# A minibinder at the tyrosine-bearing strand of a HutD protein

A tyrosine stands out from one strand of the target, a HutD family protein from Saprolegniaceae. A 67-residue minibinder lays its own strand alongside and rests two helices against that ring and a nearby isoleucine.

Target sequence: MPEWQHAAFDDIEPTPWKNGGGETRQLVAWPSPDEWRVRVSIADVTQDGPFSAFDGIRRWFTVLSGDGVRLFDDVDIRVGDKLFEFDGGLAPPCVLLGSAVRDFNVMFREDDKAGRMQVTNAQATNSLYAIGARFVGLYSVDGGSMVVNGMESIKVAPMSLVWAEDASVELTFVANGHSAAYWLHLE

Starting binder: MDDAAMTPDERAAYDELVAAIEERGEVDPEHILERLQQLPAAERPQVLRRLARFLRRHPGRLIIILA

Here is the predicted structure of the unmutated complex.
């Protein structure tokens, strides 16, 4: 049984941006904050401004609340849209399409030895088998339960991430609602 | 701990999957999914753990299978 970590949204203090345009909650920086390969964060954004550039990073992005954003001058992302995957080394212009947004970010440091990082829809596919996964996690807006190996049930708080490393398990997500949920997995 | 003896059904599943991987030189995720689904849920974790150990000893793939 892997050791499950729970990054509960309500227990994490946000870090304000220097420019005052938002704040970020880091849910995880794995394996460590100083040398992370996987980083998951939620940001509250109140003004327009470009994304920071992260060279060598693959990035997944979506909006969890608010009226959406426009990236790259022509990519609109609204609540309910598919995750937008892009090269984190780009620093796209970001324009709010209306009200302030809350967004969801996954970043993965790519290299030839890294294996494959994927972020997939846990509402569409609510089960997975992990066979020696370096990192596996579940993020859920509405929360729910994650059933491990058909036996142990782990409560998932709203807006929160549960995760483990070195996992060989069967996981099933039982959602509290229909809002977004994502599997994060590194093989 | 995870060296506990496998049940006959667990062993059969494990041996089938390992033999297929060794013969093909690669992992077939659909075969693994189908074979694990033939086992009762309680027997799947031991097969998963043994497969993970096998794959680490043979330079190759660690696997996520979405079902």
């Amino acid at each position: 049984m892997p050791e499950w970590q729970h990054a509960a949204f309500d227990d994490i203090e946000p870090t304000p941006w220097k420019n005052g345009g938002g704040e970020t909650r880091q849910l995880v920086a794995w394996p460590s904050p100083d040398e992370w390969r996987v980083r998951v964060s939620i940001a509250d954004v109140t003004q327009d401004g470009p994304f920071s550039a992260f060279d060598g990073i693959r990035r997944w992005f979506t909006v969890l609340s608010g009226d959406g954003v426009r990236l790259f001058d022509d990519v609109d992302i609204r609540v309910g849209d598919k995750l937008f995957e892009f090269d984190g080394g780009l620093a796209p212009p970001c324009v709010l399409l209306g009200s302030a947004v809350r967004d969801f970010n996954v970043m993965f440091r790519e290299d030839d030895k890294a294996g494959r990082m994927q972020v997939t829809n846990a509402q569409a596919t609510n089960s997975l088998y992990a066979i020696g996964a370096r990192f596996v996690g579940l993020y859920s807006v509405d929360g729910g339960s994650m059933v491990v190996n058909g036996m142990e049930s782990i409560k998932v708080a709203p807006m929160s991430l549960v995760w483990a490393e070195d996992a060989s398990v069967e996981l099933t997500f039982v959602a509290n609602g229909h809002s977004a949920a994502y599997w994060l997995h590194l093989e | 701990m995870d060296d506990a003896a496998m049940t006959p059904d667990e062993r059969a599943a494990y041996d089938e999957l390992v033999a297929a991987i060794e013969e093909r030189g690669e992992v077939d995720p659909e075969h693994i999914l189908e074979r694990l689904q033939q086992l009762p849920a309680a027997e799947r974790p031991q097969v998963l753990r043994r497969l993970a150990r096998f794959l680490r000893r043979h330079p190759g793939r660690l696997i996520i299978i979405l079902a």

Nothing here is measured: the complexes are predicted, and every effect on binding is judged from computed scores of their interfaces. Each mutant is built on the running best, initially the starting binder, and compared with it. Below, residues numbered up to 67 are the binder's, and higher numbers are the target's.

## The helices over Y129 and I131

What follows from P to Q at position 45, L to Q at 48 and R to H at 56? In the third helix, P45 touches N149, L48 lies against Y129, I131, S168 and V169, and R56 grazes D166. Predicted binding is greatly reduced, with no reliable placement of the binder. A polar amide probably suits the largely nonpolar patch under position 48 poorly.

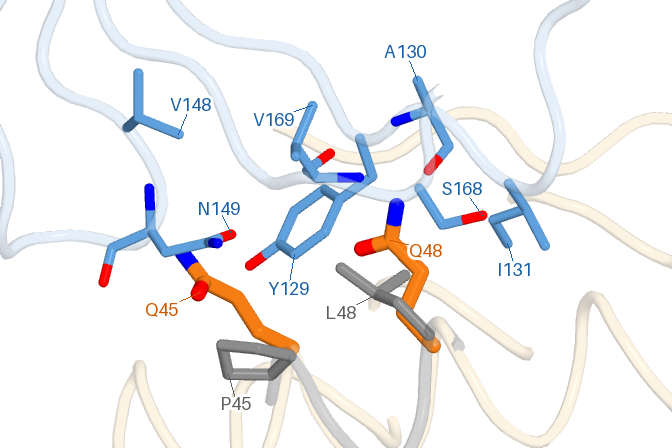
L to Q at 48 and P to Q at 45, overlaid on the earlier pose near Y129, I131 and N149, with old side chains gray, new ones orange and target residues blue. The close-ups each come from a single predicted structure, whose polar contacts are dashed; the text goes by what most predictions agree on, which may be fewer bonds.

How does the binder take L to Y at position 36 with I to M at 64? L36, in the second helix, meets Y129, while strand residue I64 contacts L128, A130, A133 and H185. This mutant is a far poorer predicted binder and docks uncertainly. Tyrosine may crowd the target's ring, or methionine may lack isoleucine's fit.

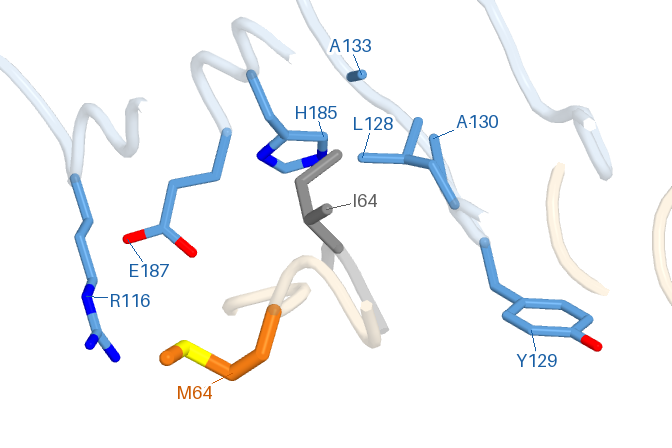
I to M at 64 beside L128, A130, A133 and H185.

What about I to N at position 32, L to S at 48, R to L at 49 and R to A at 61? I32 and L48 share I131, and the arginines brush S168 and E187, respectively. The modelled interaction gets much weaker, leaving no trustworthy pose. Making two hydrophobic contacts polar is the likeliest cause.

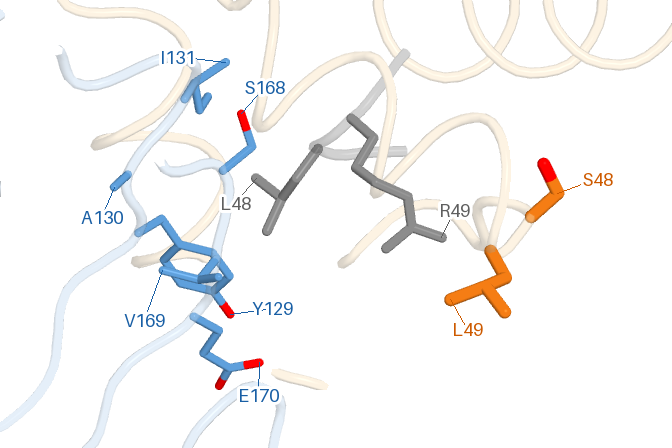
L to S at 48 and R to L at 49, overlaid on the earlier pose near Y129, I131 and S168.

Where do L to A at position 48 and L to D at 62 lead? L48 spans Y129 and V169, and loop residue L62 rests on G132 and E187. The pair is predicted to be strongly deleterious, and the docking is unresolved. Alanine probably leaves a gap, while aspartate could repel E187.

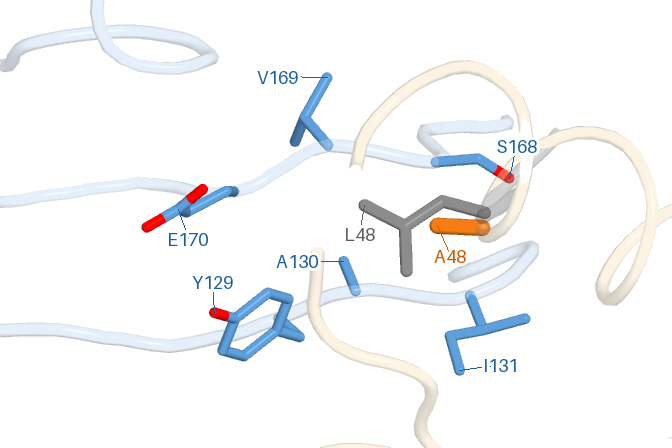
L to A at 48, overlaid on the earlier pose near Y129, I131 and V169.

## The paired strands

What happens with R to H at position 49 and I to Y at 65? R49 skims S168, and I65 forms a backbone hydrogen bond with Y129. The mutant is far inferior by the score and has no dependable pose. Tyrosine has the same backbone, so side-chain fit may be the problem.

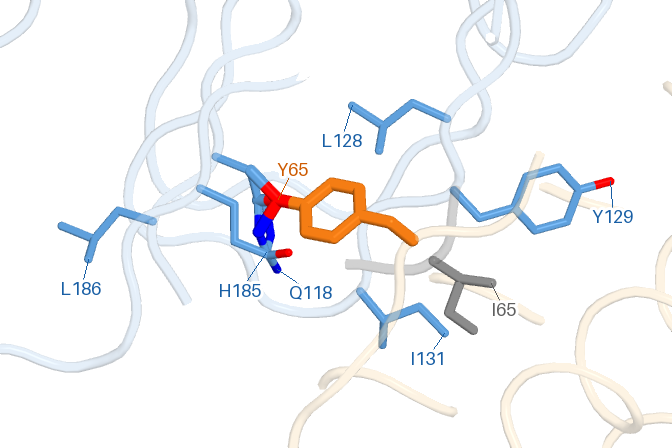
I to Y at 65 near Y129 and I131.

How do P to A at position 45 and I to A at 65 compare with the running best? The proline touches N149, and the isoleucine pairs with Y129. Predicted binding falls sharply, and the model cannot place the binder with confidence. Alanine favors strands less than isoleucine does, which may add to the cost of losing proline's rigidity.

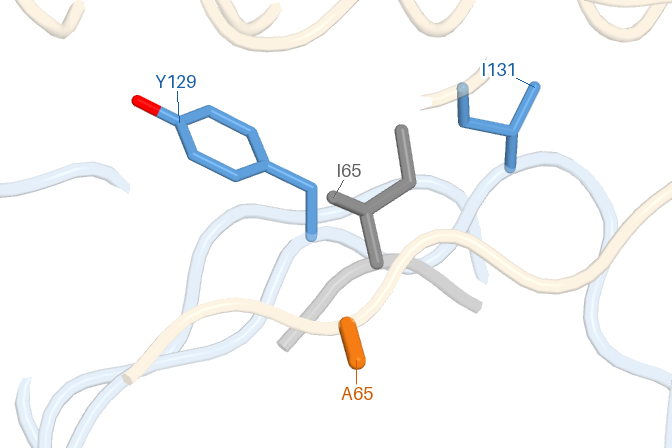
I to A at 65, overlaid on the earlier pose near Y129 and I131.

What comes of I to H at position 64 with I to Y at 65? The first isoleucine sits among L128, A130, A133 and H185, and the second bonds to Y129. The result is a much poorer predicted binder, without a settled pose. Two rings may fit badly where compact, branched side chains support the strand.

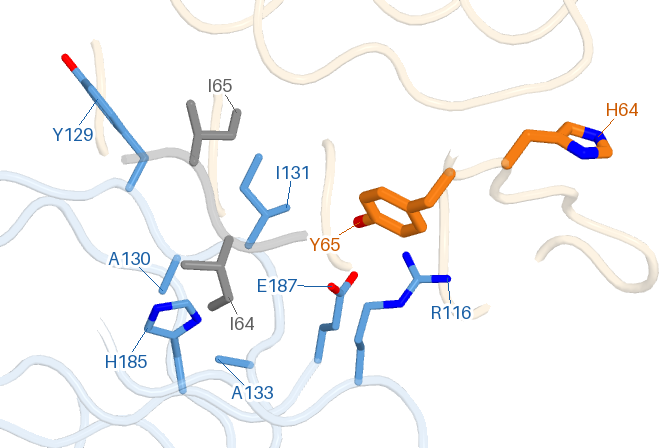
I to H at 64 and I to Y at 65, overlaid on the earlier pose near Y129, A130 and H185.

What is the effect of L to Y at position 48, L to F at 62, I to N at 64 and L to T at 66? The old side chains contact, in order, the V169 patch, G132 and E187, the surface around A130, and T120 and L128. The modelled interaction weakens greatly, and no convincing complex forms. Added bulk at the first two sites or polarity at the others could be responsible.

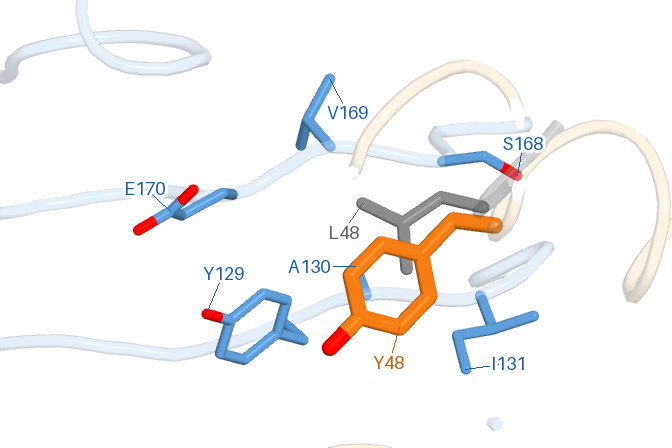
L to Y at 48, overlaid on the earlier pose near Y129, I131 and V169.

## The helical face and the loops

Do L to W at position 33, L to Y at 36, A to V at 52 and A to M at 67 help or hurt? Both leucines touch Y129, A52 meets I131, and A67 bonds to the backbone of S127. The set is predicted to be highly deleterious, with docking left uncertain. All four side chains grow, so crowding is plausible.

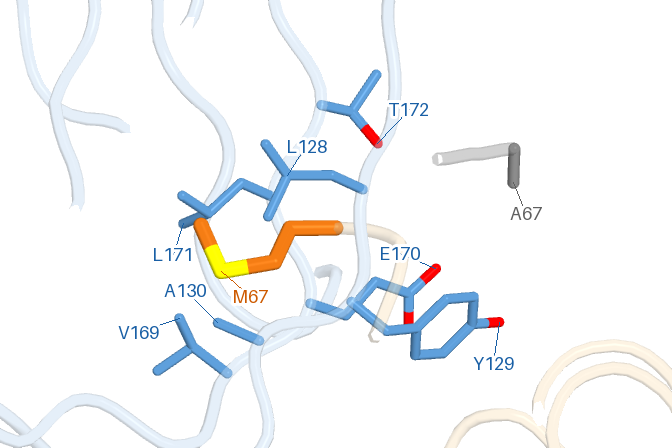
A to M at 67, overlaid on the earlier pose near L128 and Y129.

What do L to I at position 48 and L to P at 62 bring? L48 covers Y129, I131, S168 and V169, and L62 contacts G132 and E187. Predicted binding is improved, and both edits enter the running best. I48 keeps all its predecessor's partners except I131, which I32 also leaves, and P62 keeps both. Lost contacts do not explain the gain, but proline may steady the loop.

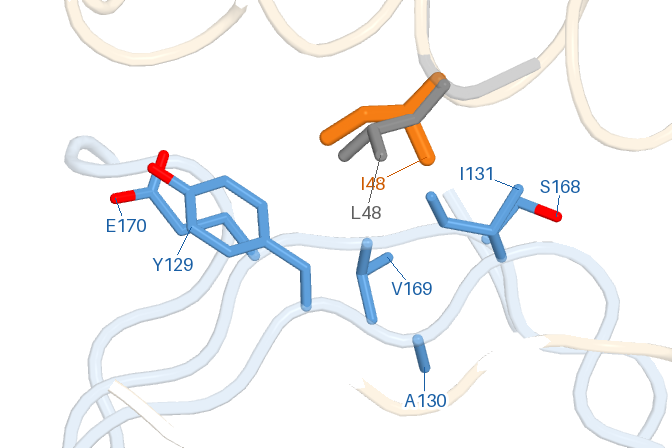
L to I at 48 beside Y129, I131, S168 and V169.

How does a mutant fare with A to S at position 42, I to M at 48, I to A at 65 and A to V at 67? A42 has no steady partner, I48 touches Y129, S168 and V169, and I65 and A67 bond to the backbones of Y129 and S127. It is inferior by the score. M48 trades Y129 for I131, L36 also loses Y129, and S42 stays clear of the target. A65 and V67 only graze the target's strand, suggesting that the pairing has loosened.

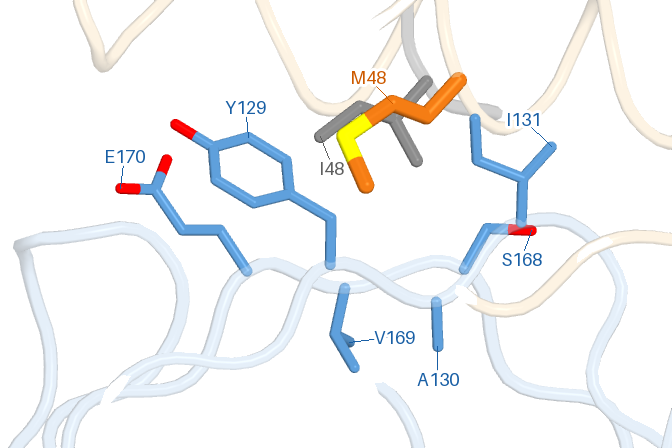
I to M at 48 beside Y129, I131, S168 and V169.

What results from P to G at position 45, L to E at 51 and P to L at 62? These residues touch N149, I131, and G132 with E187, respectively. Predicted binding is severely reduced, and the pose becomes unreliable. The starting binder docks with L62, so a charge against I131 or a flexible glycine in the helix is more suspect.

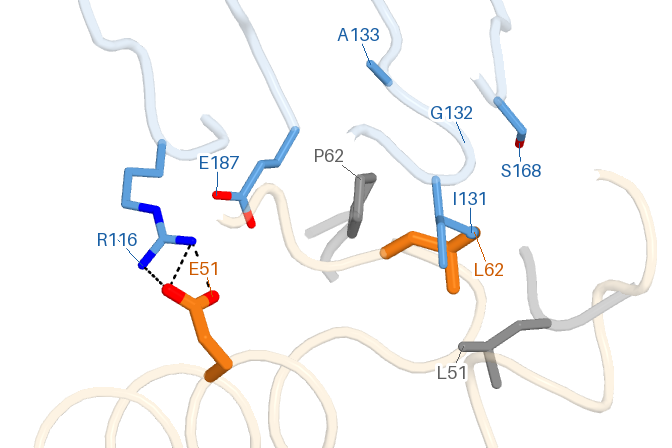
P to L at 62 and L to E at 51 near I131, G132 and E187.

What about L to M at position 36, A to M at 41 and R to K at 44? L36 lies on Y129, A41 brushes N149, and R44 forms a salt bridge with E170. The modelled interaction gets far weaker, with no firm placement. Lysine keeps the charge and methionine the nonpolar character, so the earlier contacts offer no clear explanation.

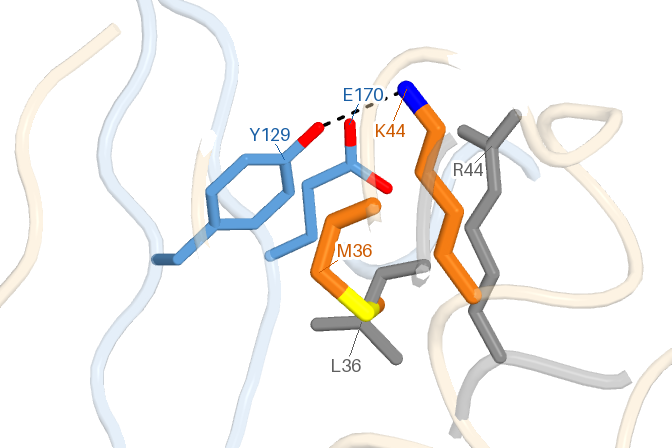
R to K at 44 and L to M at 36 near Y129 and E170.

Where does the design stand after L to V at position 51, R to N at 61, I to Y at 64 and I to T at 65? L51 meets I131, R61 has no steady contact, I64 touches L128, A130, H185 and E187, and I65 pairs with Y129. It is a far poorer predicted binder, with no credible pose. Both strand isoleucines give way to hydroxyl-bearing residues, probably disturbing the packing.

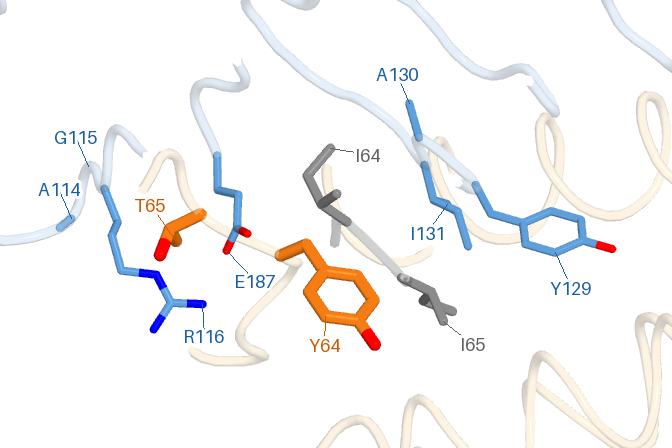
I to Y at 64 and I to T at 65, overlaid on the earlier pose near Y129, A130 and E187.

## Around G132 and S127

What follows from L to V at position 33, Q to L at 46 and A to G at 52? L33 touches Y129, Q46 has no lasting partner, and A52 rests on I131. The combination is predicted to be beneficial, and all three edits carry forward. V33 retains Y129, L46 stays off the target, and G52 lightly touches I131, G132 and S168. R56 gains G132, while I64 loses E187. Removing the methyl at 52 may let the helix settle closer.

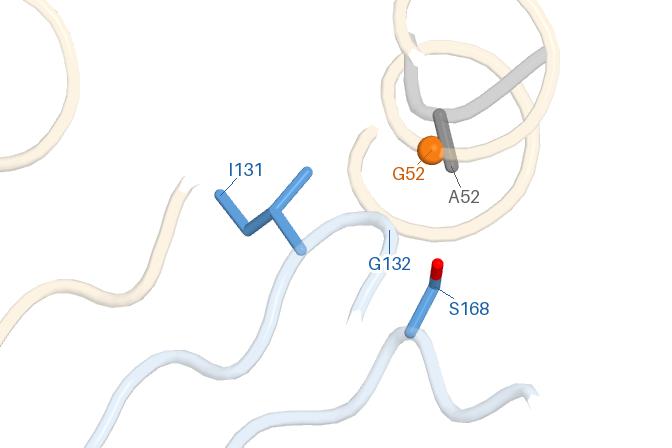
A to G at 52 beside I131, G132 and S168.

How do V to P at position 27, P to Q at 62, I to L at 63 and A to I at 67 play out? V27 makes no steady contact, P62 meets G132 and E187, I63 bonds to and leans on I131, and A67 bonds to S127 while touching Y129. The mutant is superior by the score and becomes the running best with all four edits. P27 stays clear, Q62 keeps both partners, and L63 keeps only the backbone bond. I67 adds L128, which may outweigh the loss of R44's salt bridge with E170.

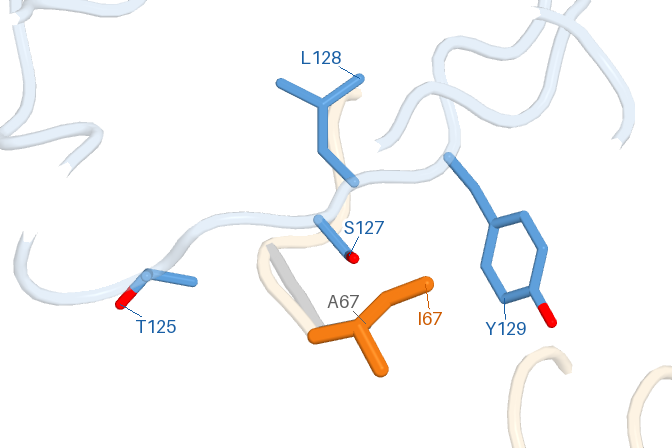
A to I at 67 beside S127, L128 and Y129.

What happens with Q to F at position 37, G to W at 52 and I to M at 65? Q37 skims Y129, G52 lies near I131, G132 and S168, and I65 both bonds to and presses on Y129. Predicted binding drops steeply, and the docking is doubtful. Tryptophan probably cannot fit where the helix passes so close to the target.

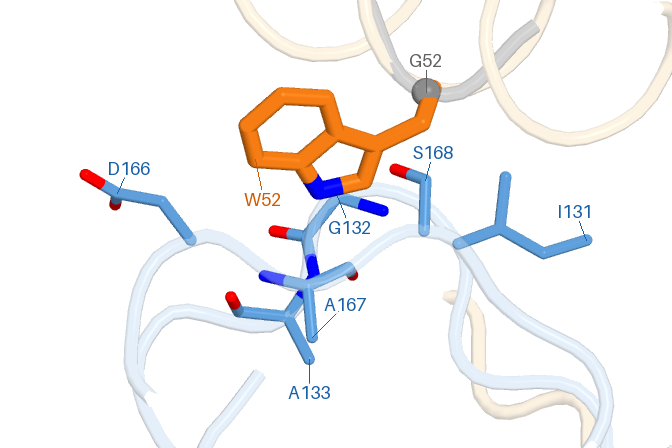
G to W at 52, overlaid on the earlier pose near I131, G132 and S168.

What comes of R to N at position 44, I to N at 48, R to I at 49 and I to Q at 67? The arginines graze Y129, E170 and S168, I48 covers Y129, S168 and V169, and I67 lies along S127 to Y129. This mutant is far inferior by the score and lacks a reliable pose. Polar amides replace two hydrophobic contacts, a likely source of the loss.

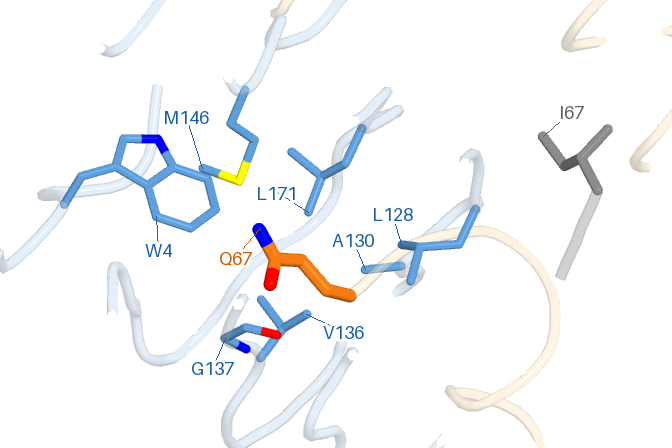
I to Q at 67, overlaid on the earlier pose near L128 and A130.

## What the site favors

The best design is a far better predicted binder than the start, with a confidently modelled interface. It carries P27, V33, L46, I48, G52, Q62, L63 and I67.

Final binder: MDDAAMTPDERAAYDELVAAIEERGEPDPEHIVERLQQLPAAERPLVIRRLGRFLRRHPGRQLIILI

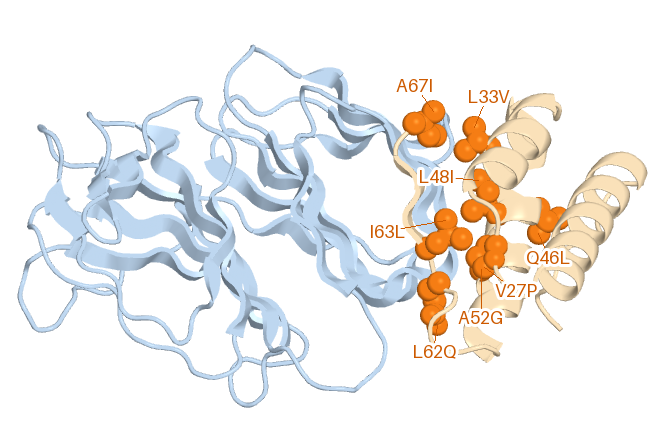
The final complex, with the target pale blue, the binder pale orange and side chains that differ from the start as orange spheres.

Because edits always come in groups, preferences at single positions are inferences. The predictions favor a strand whose backbone bonds to I131, Y129 and S127 through binder positions 63, 65 and 67. Its side chains are aliphatic: isoleucine at 64 against A130 and H185, isoleucine at 65 and 67 against Y129, and leucine at 66 against T120 and L128. Every mutant replacing I64 or I65 ranks lower.

On the helices, the predictions favor valine or leucine at 33 and leucine at 36 around Y129, isoleucine or leucine at 48 over V169, and leucines at 51 and 55 against I131. Position 52 suits glycine or alanine. At the rim, P45 meets N149, R56 forms a salt bridge with D166, and position 62 accepts glutamine, proline or leucine.

The changes to avoid, by these predictions, are polar or tiny residues at 48, added bulk at 52, aromatic rings in place of the aliphatic contacts, and acidic side chains beside I131 or E187.